Tuning a nanobody against an extradiol ring-cleavage dioxygenase

The target was an extradiol ring-cleavage dioxygenase from Alphaproteobacteria, or possibly one domain of it. The site was a mostly helical surface, rich in leucine, alanine and other nonpolar residues, and the binder was a nanobody. Every structure and binding outcome here came from prediction, and none was measured.

Target sequence: MEFDDQMRRYFGTDDLAAATPAALEAGVEHMLVDFGLEKDRARRFGMWSLLYMLGAAPDLDVAFKDPDDREAARNFMDMIARAAPEE

Starting nanobody: QVQLQESGGGLVQAGGSLRLSCTTSGFLGLLDIISWFRQAPGEEREFVGEIINITGSTRYADSVKGRFTISRDNAKNTFYLQMNSLKTEDTAVYYCARGNYRRWGSNSADGADPWGQGTQVTVSS

A model of the two together, with the target as the first chain:
């Protein structure tokens, strides 16, 4: 599921800057529930990635029991850190 | 893994203005909050105001409402606290801190992490 599709599903918009605080809170709550129930590795990683960009992702030890998935998540975190605004 | 650094503190006369900066390095989440607190000697940290990263929505403590303004730059790595009409009771160490979006509206310093090192603002009469 692409990020735009996930944003529309959980927040009703792909433009989060226009979302109300209530919609943001409800959407993150909904994603966290669905993430906890999702068994497909690829879908879990996609959901976690969006949660991470939002600042709402669970810790890696909680989110992923498989060491390979944790390593992939760490690589994603490193990639996002390099793309962060200039210091 | 975000780090925060305040700057822009100094000595200013009552009625004057001063702009503080909170520079972020590393990753700041889209829903994260940047909050400003202040602490005078012998006092607890007092909430000043806060801003949601992605929306730019702000709110302020009653004691500073109308005098202080929080904003962010276009690159979104620096947040400002513009302080106008300063009073001697505004004298304090000013801190910025990151909070989870669920804390919006709480005024509490609990759960904020990380914090900057602080910058001293002294308002002379």
């Amino acid at each position: 599921m692409e990020f735009d599709d996930q944003m529309r599903r959980y927040f009703g918009t792909d433009d989060l800057a226009a979302a109300t605080p209530a919609a943001l809170e409800a959407g993150v709550e909904h994603m966290l529930v669905d993430f906890g129930l999702e068994k497909d590795r690829a879908r879990r990683f996609g959901m976690w990635s969006l949660l991470y960009m939002l600042g709402a992702a669970p810790d890696l030890d909680v989110a992923f029991k498989d060491p390979d998935d944790r390593e992939a998540a760490r690589n994603f975190m490193d990639m996002i850190a390099r793309a962060a605004p200039e210091e | 893994q975000v780090q925060l650094q305040e700057s822009g503190g100094g000595l200013v006369q009552a009625g004057g203005s001063l702009r503080l900066s909170c520079t972020t390095s590393g990753f700041l989440g889209l829903l994260d909050i940047i909050s400003w607190f202040r602490q005078a000697p012998g006092e607890e940290r007092e909430f000043v105001g806060e801003i949601i990263n992605i929306t730019g929505s702000t709110r302020y403590a009653d004691s500073v409402k109308g005098r202080f303004t929080i904003s962010r730059d276009n690159a979104k790595n620096t947040f400002y606290l513009q302080m106008n009409s300063l009073k001697t009771e505004d004298t304090a160490v000013y801190y910025c801190a990151r909070g989870n979006y669920r804390r919006w509206g709480s005024n509490s310093a609990d759960g904020a992490d990380p914090w900057g090192q602080g910058t001293q603002v002294t308002v002379s009469s």

All three of the nanobody's binding loops reached the site at the start. In CDR1, F27 lay against target Y52, M53 and I80, L30 against target M53 and L54, and L31 against target L24 and L54. Binder L30 and L31 also made backbone-to-backbone hydrogen bonds with target M53 and L54, respectively. In CDR2, I54 met target L16 and T55 met target A17. In CDR3, Y101 rested on target E25 and V28, while framework residue N77 touched target P85.

A script chose the substitutions, all in the nanobody. Each mutant was made from, and compared with, the best design so far, called the incumbent.

I54V was predicted to leave the nanobody binding about as tightly. Valine is one carbon shorter than isoleucine but still reached target L16, so that carbon seemed dispensable. The starting design remained the incumbent.

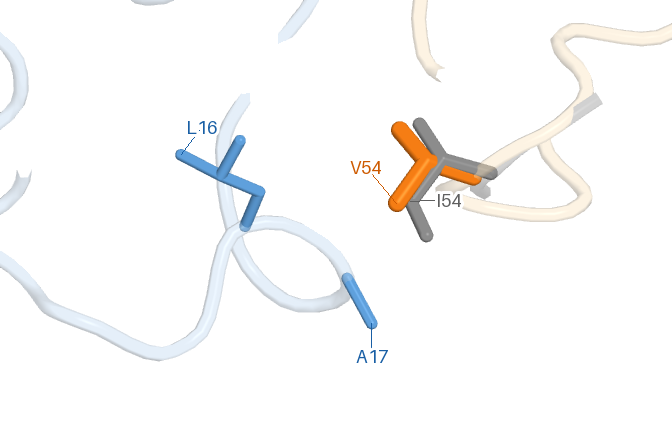
I54V beside target L16 and A17, with the old side chain in gray, the new one in orange and target residues in blue. The close-ups each come from a single predicted structure, whose polar contacts are dashed; the text follows the consensus of the predictions, so the two can differ.

With I52M, the modelled complex seemed more tightly bound. The isoleucine in CDR2 had no lasting contact with the target, whereas methionine grazed target L24. A longer, more flexible side chain may have reached this nonpolar surface more easily, though so light a touch is thin evidence. I52M was carried forward.

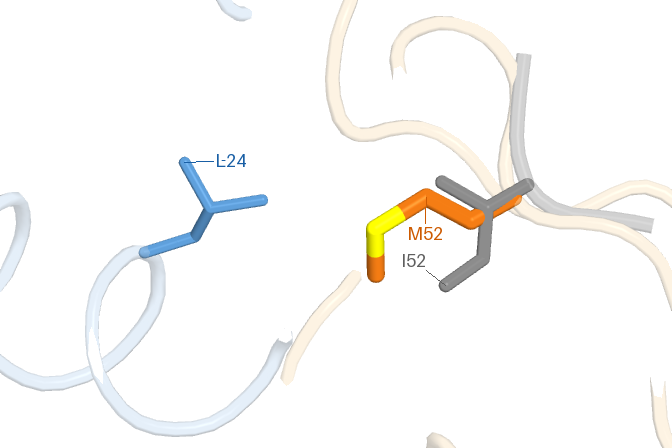
I52M beside target L24.

The predicted affinity of the double mutant D32Y and Y101T was far lower than the incumbent's. Binder D32 had only brushed target L54 and G55, but Y101 by now lay against target E25, V28 and A56 and hydrogen-bonded to E29. The mutant could not be placed reliably on the target. Losing the large ring at 101 or crowding position 32 could each have been responsible, and neither substitution was kept.

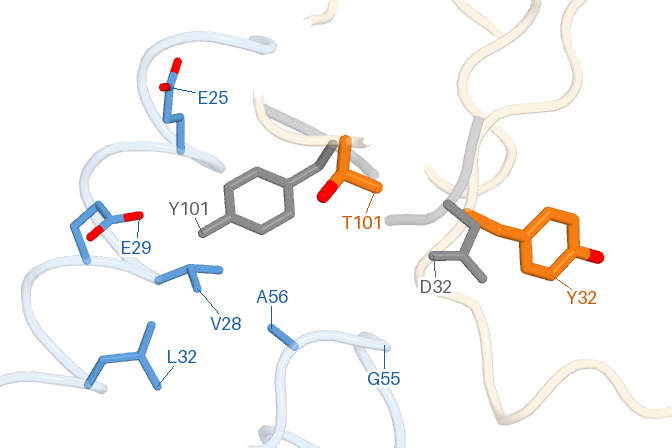
D32Y and Y101T laid onto the earlier design's pose, with target E25, V28, E29, L32, G55 and A56.

Together, L30H and Y101V were predicted to leave the nanobody binding far less tightly. No dependable binding position emerged. Histidine put a polar ring where leucine had met target M53 and L54, and valine lacked the hydroxyl for a bond to target E29. Their effects could not be separated, and both were dropped.

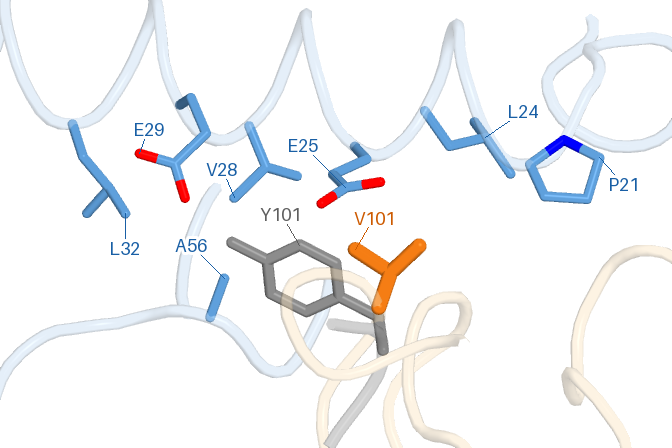
Y101V among target P21, L24, E25, V28, E29, L32 and A56.

With L30F and I54L, the computed complex seemed much more loosely bound. Binder L30 had sat against target M53 and L54, and binder I54 against target L16 and A17, but the mutant's placement was uncertain. Both replacements were nonpolar, which suggested a problem of shape at one position or both. The incumbent stayed.

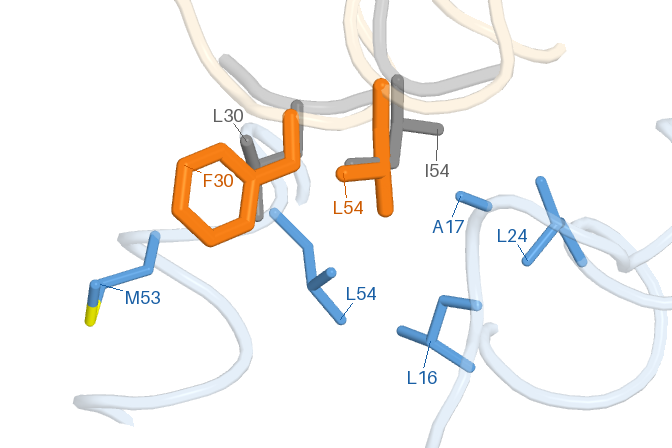
L30F and I54L with target L16, A17, L24, M53 and L54.

The T55N mutant's predicted affinity was lower than the incumbent's. Asparagine touched target A17 as threonine had, but over in CDR1, L30 stopped packing against target M53. The larger, more polar side chain may have shifted how the nanobody sat. Threonine was retained.

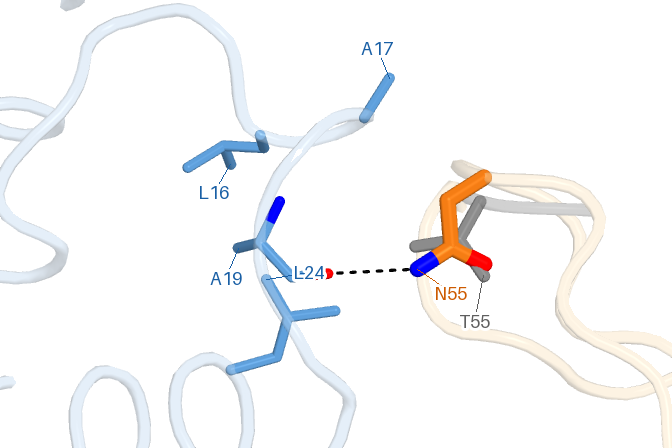
T55N near target L16, A17, A19 and L24.

D110E probably left binding about as tight, according to the prediction. Neither acid made steady contact with the target from this CDR3 position, and the charge was unchanged. The substitution was not adopted.

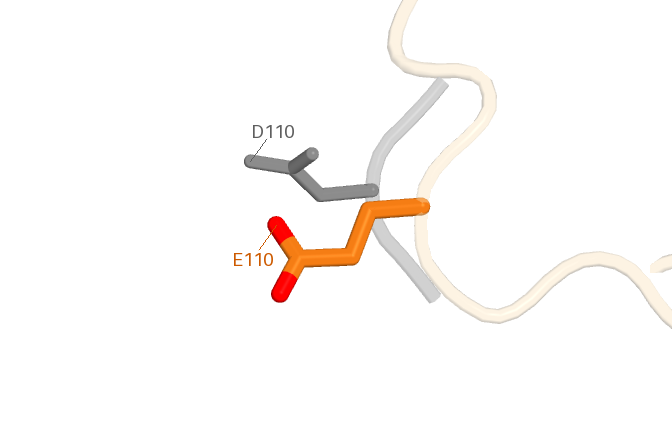
D110E, with no target residue close enough to draw.

With I54V, now on the design carrying M52, the modelled complex seemed about as tightly bound. Valine kept target L16 but lost A17. Binder L30 also lost its packing against target M53, and binder W104 its packing against target P21. These losses had little apparent cost, so the L30 contact alone may not explain the T55N result. The incumbent was unchanged.

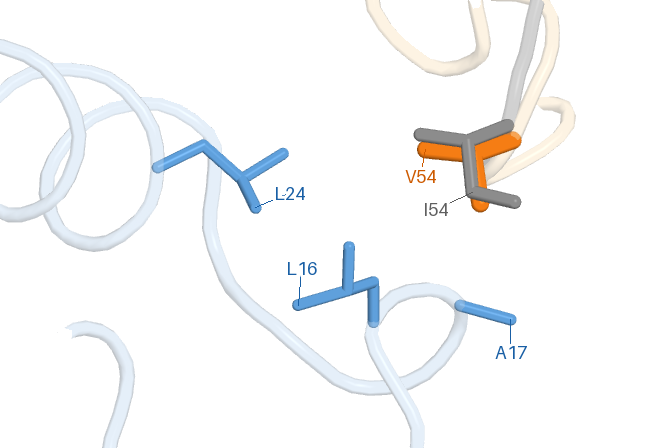
I54V with target L16, A17 and L24.

For I54P, computed affinity fell far below the incumbent's. Isoleucine had covered target L16 and A17, while the proline mutant found no convincing pose. Proline restricts the backbone and removes its amide hydrogen, so it may have distorted CDR2 in a way valine did not. It was discarded.

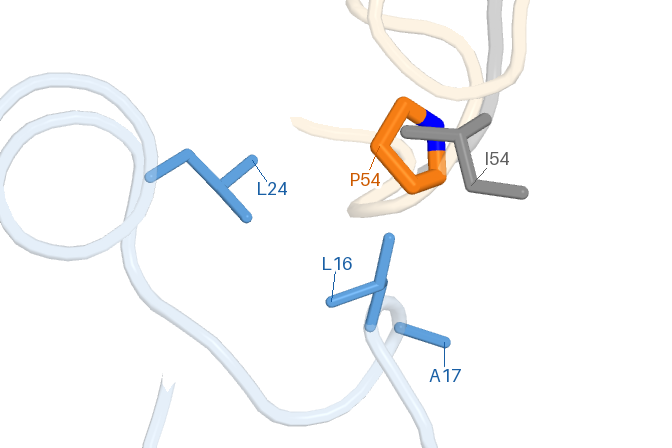
I54P with target L16, A17 and L24.

L30I was predicted to loosen binding greatly. Leucine had fitted against target M53 and L54 while bonding to the M53 backbone, and with isoleucine the nanobody could no longer be placed with confidence. The two residues have the same atoms, but isoleucine branches nearer the backbone, which may have spoiled a close fit. Leucine stayed.

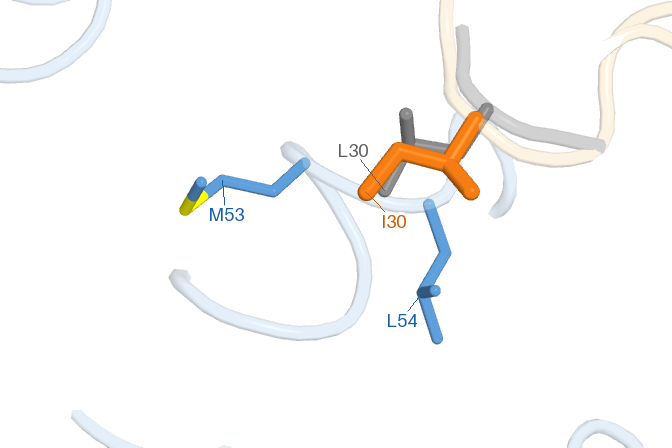
L30I beside target M53 and L54.

With F27I, the predicted complex seemed far more loosely bound. Phenylalanine had spanned target Y52, M53 and I80, whereas the mutant had no trustworthy pose. A shorter, branched side chain probably could not replace the ring's broad face, and it was not kept.

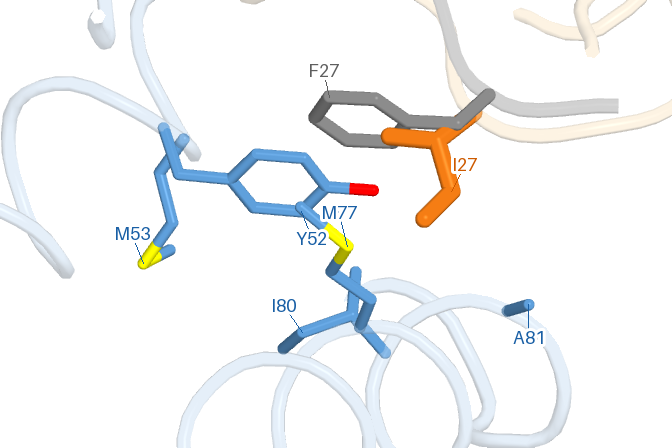
F27I among target Y52, M53, M77, I80 and A81.

The mutant carrying T55A and G99K had a higher predicted affinity than the incumbent. Threonine had pressed against target A17, while alanine lightly touched L16, A17, A19 and L24, and binder S57 gained a contact with target P21. Position 99 had no steady target contact as either glycine or lysine. Alanine may have let CDR2 settle closer, or lysine may have steadied CDR3, but neither was tested alone. Both joined the incumbent.

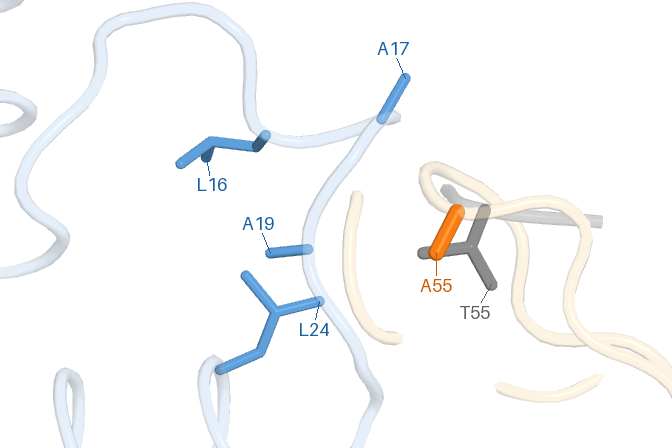
T55A near target L16, A17, A19 and L24.

L30D was computed to leave the nanobody binding far less tightly. Aspartate made backbone hydrogen bonds with both target M53 and L54 and still lay against L54, but lost the packing against M53. The added bond apparently could not pay for putting a charge on a nonpolar patch. The mutant was dropped.

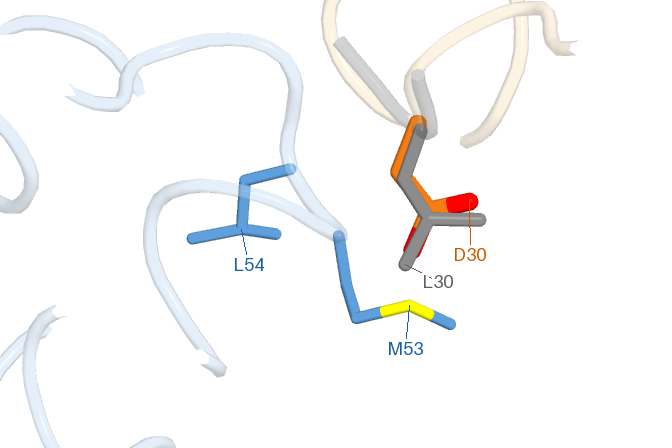
L30D beside target M53 and L54.

With F27Y, the modelled complex seemed more loosely bound. Tyrosine kept target M53 and I80 and added a hydrogen bond to the M53 backbone, but lost Y52. A hydrogen bond that binder N77 had been making to the backbone of target P85 also disappeared. Accommodating the hydroxyl may have moved the ring, and phenylalanine was retained.

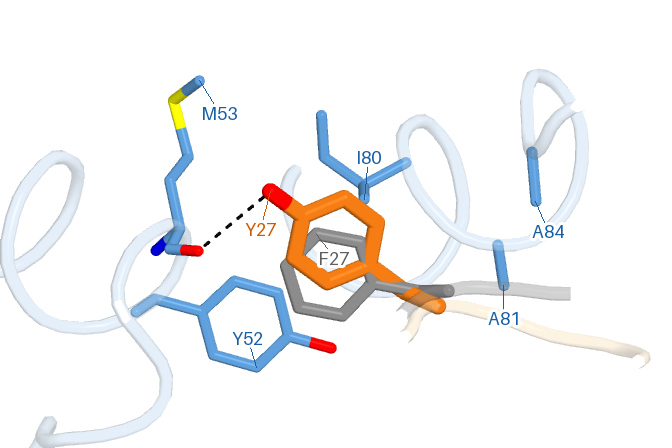
F27Y among target Y52, M53, I80, A81 and A84.

The L30V mutant's expected affinity was far lower than the incumbent's. Valine preserved the backbone bond to target M53 and the contact with L54, but no longer packed against M53. Like isoleucine, it branches early and may have lacked leucine's fit. It was set aside.

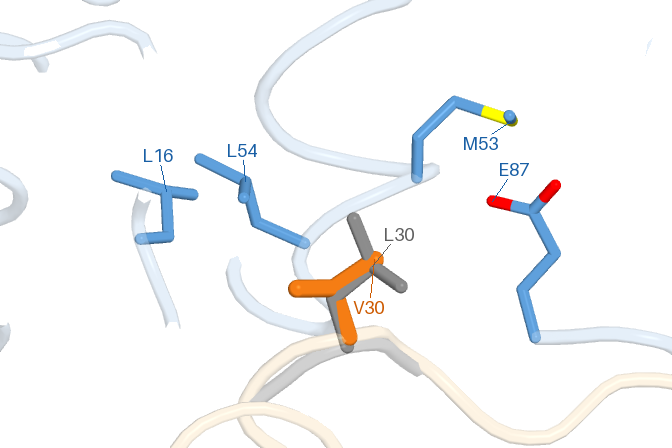
L30V with target L16, M53, L54 and E87.

N100D was predicted to weaken binding. Asparagine had just skimmed target G55, and aspartate made no lasting contact. Its neighbours both lost their hold on target E29: binder Y101 its hydrogen bond and binder R102 its salt bridge. The new negative charge may have repelled that glutamate or drawn R102 away. Asparagine stayed.

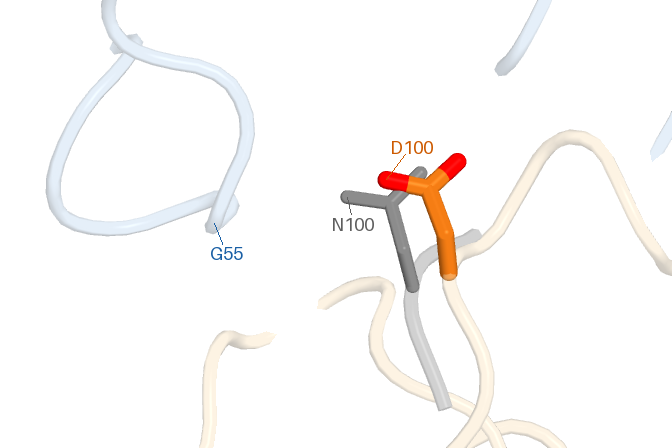
N100D beside target G55.

With R103G, the computed complex seemed more tightly bound. Neither residue touched the target steadily, and binder N77 lost its hydrogen bond to target P85, so the contacts did not explain the gain. Glycine may have allowed CDR3 a more comfortable shape. R103G was carried forward.

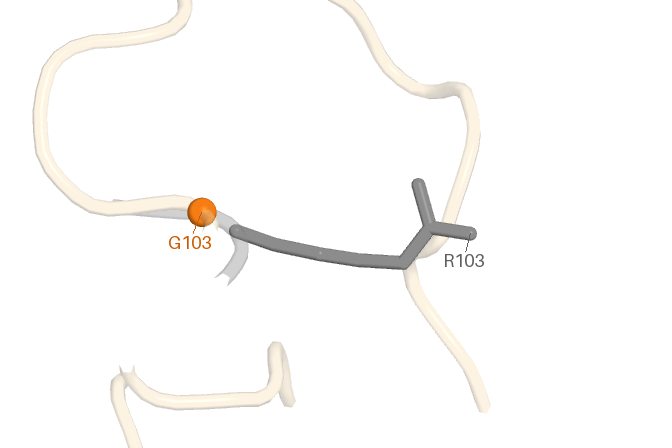
R103G, with no target residue near enough to show.

For A55N, predicted affinity was far lower than the incumbent's. Alanine's light contacts with target L16, A17, A19 and L24 gave way to packing against A17 alone, and binder S57 came away from target P21. As with T55N, asparagine may have been too bulky or polar here. Alanine was kept.

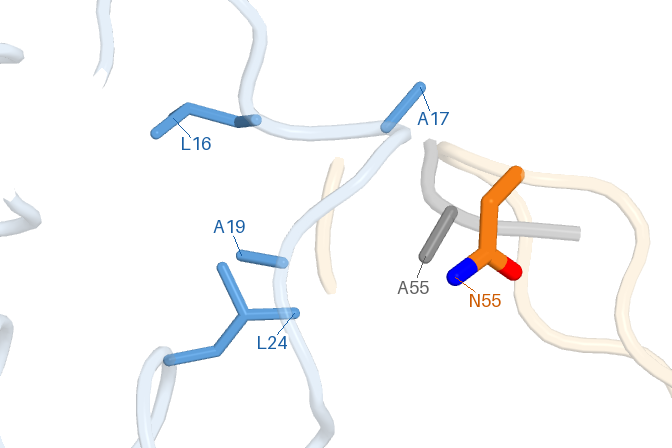
A55N near target L16, A17, A19 and L24.

The best design overall carried I52M, T55A, G99K and R103G. It was predicted to bind far better than the starting nanobody, with moderate confidence in its modelled interface.

Final nanobody: QVQLQESGGGLVQAGGSLRLSCTTSGFLGLLDIISWFRQAPGEEREFVGEIMNIAGSTRYADSVKGRFTISRDNAKNTFYLQMNSLKTEDTAVYYCARKNYRGWGSNSADGADPWGQGTQVTVSS

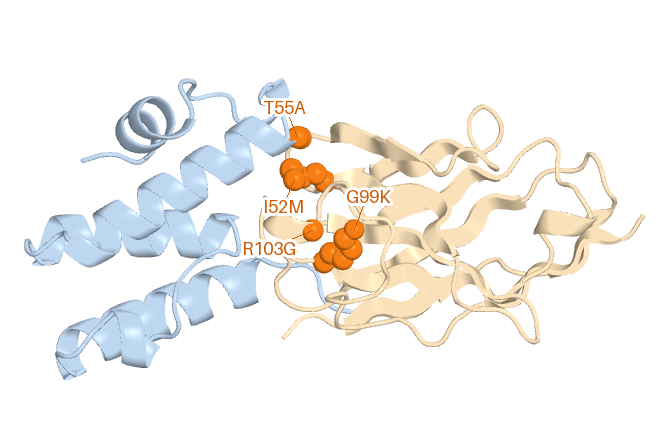
The whole final complex, with the target in pale blue, the nanobody in pale orange and side chains that differ from the start as orange spheres.

Against this target, the predictions favored a closely fitted, nonpolar CDR1. That meant phenylalanine at binder position 27 against target Y52, M53 and I80, and leucine at 30 against target M53 and L54. Isoleucine or tyrosine at 27 was unfavorable, as was isoleucine, valine or aspartate at 30. Binder L31 added packing and a backbone bond, though it was never varied.

In CDR2, they favored methionine at 52, which ended up against target P21 along with binder S57 and CDR3's W104. Position 54 accepted isoleucine or valine against target L16, but not proline. Position 55 seemed to suit a small residue and fared poorly with asparagine, although alanine's gain over threonine could not be separated from G99K.

In CDR3, the favored designs kept Y101 against target E25, V28 and A56, with both Y101 and R102 engaging target E29, though Y101 was only ever replaced in double mutants. Glycine was preferred to arginine at 103, and a negative charge at 100, next to the residues holding that glutamate, was something to avoid.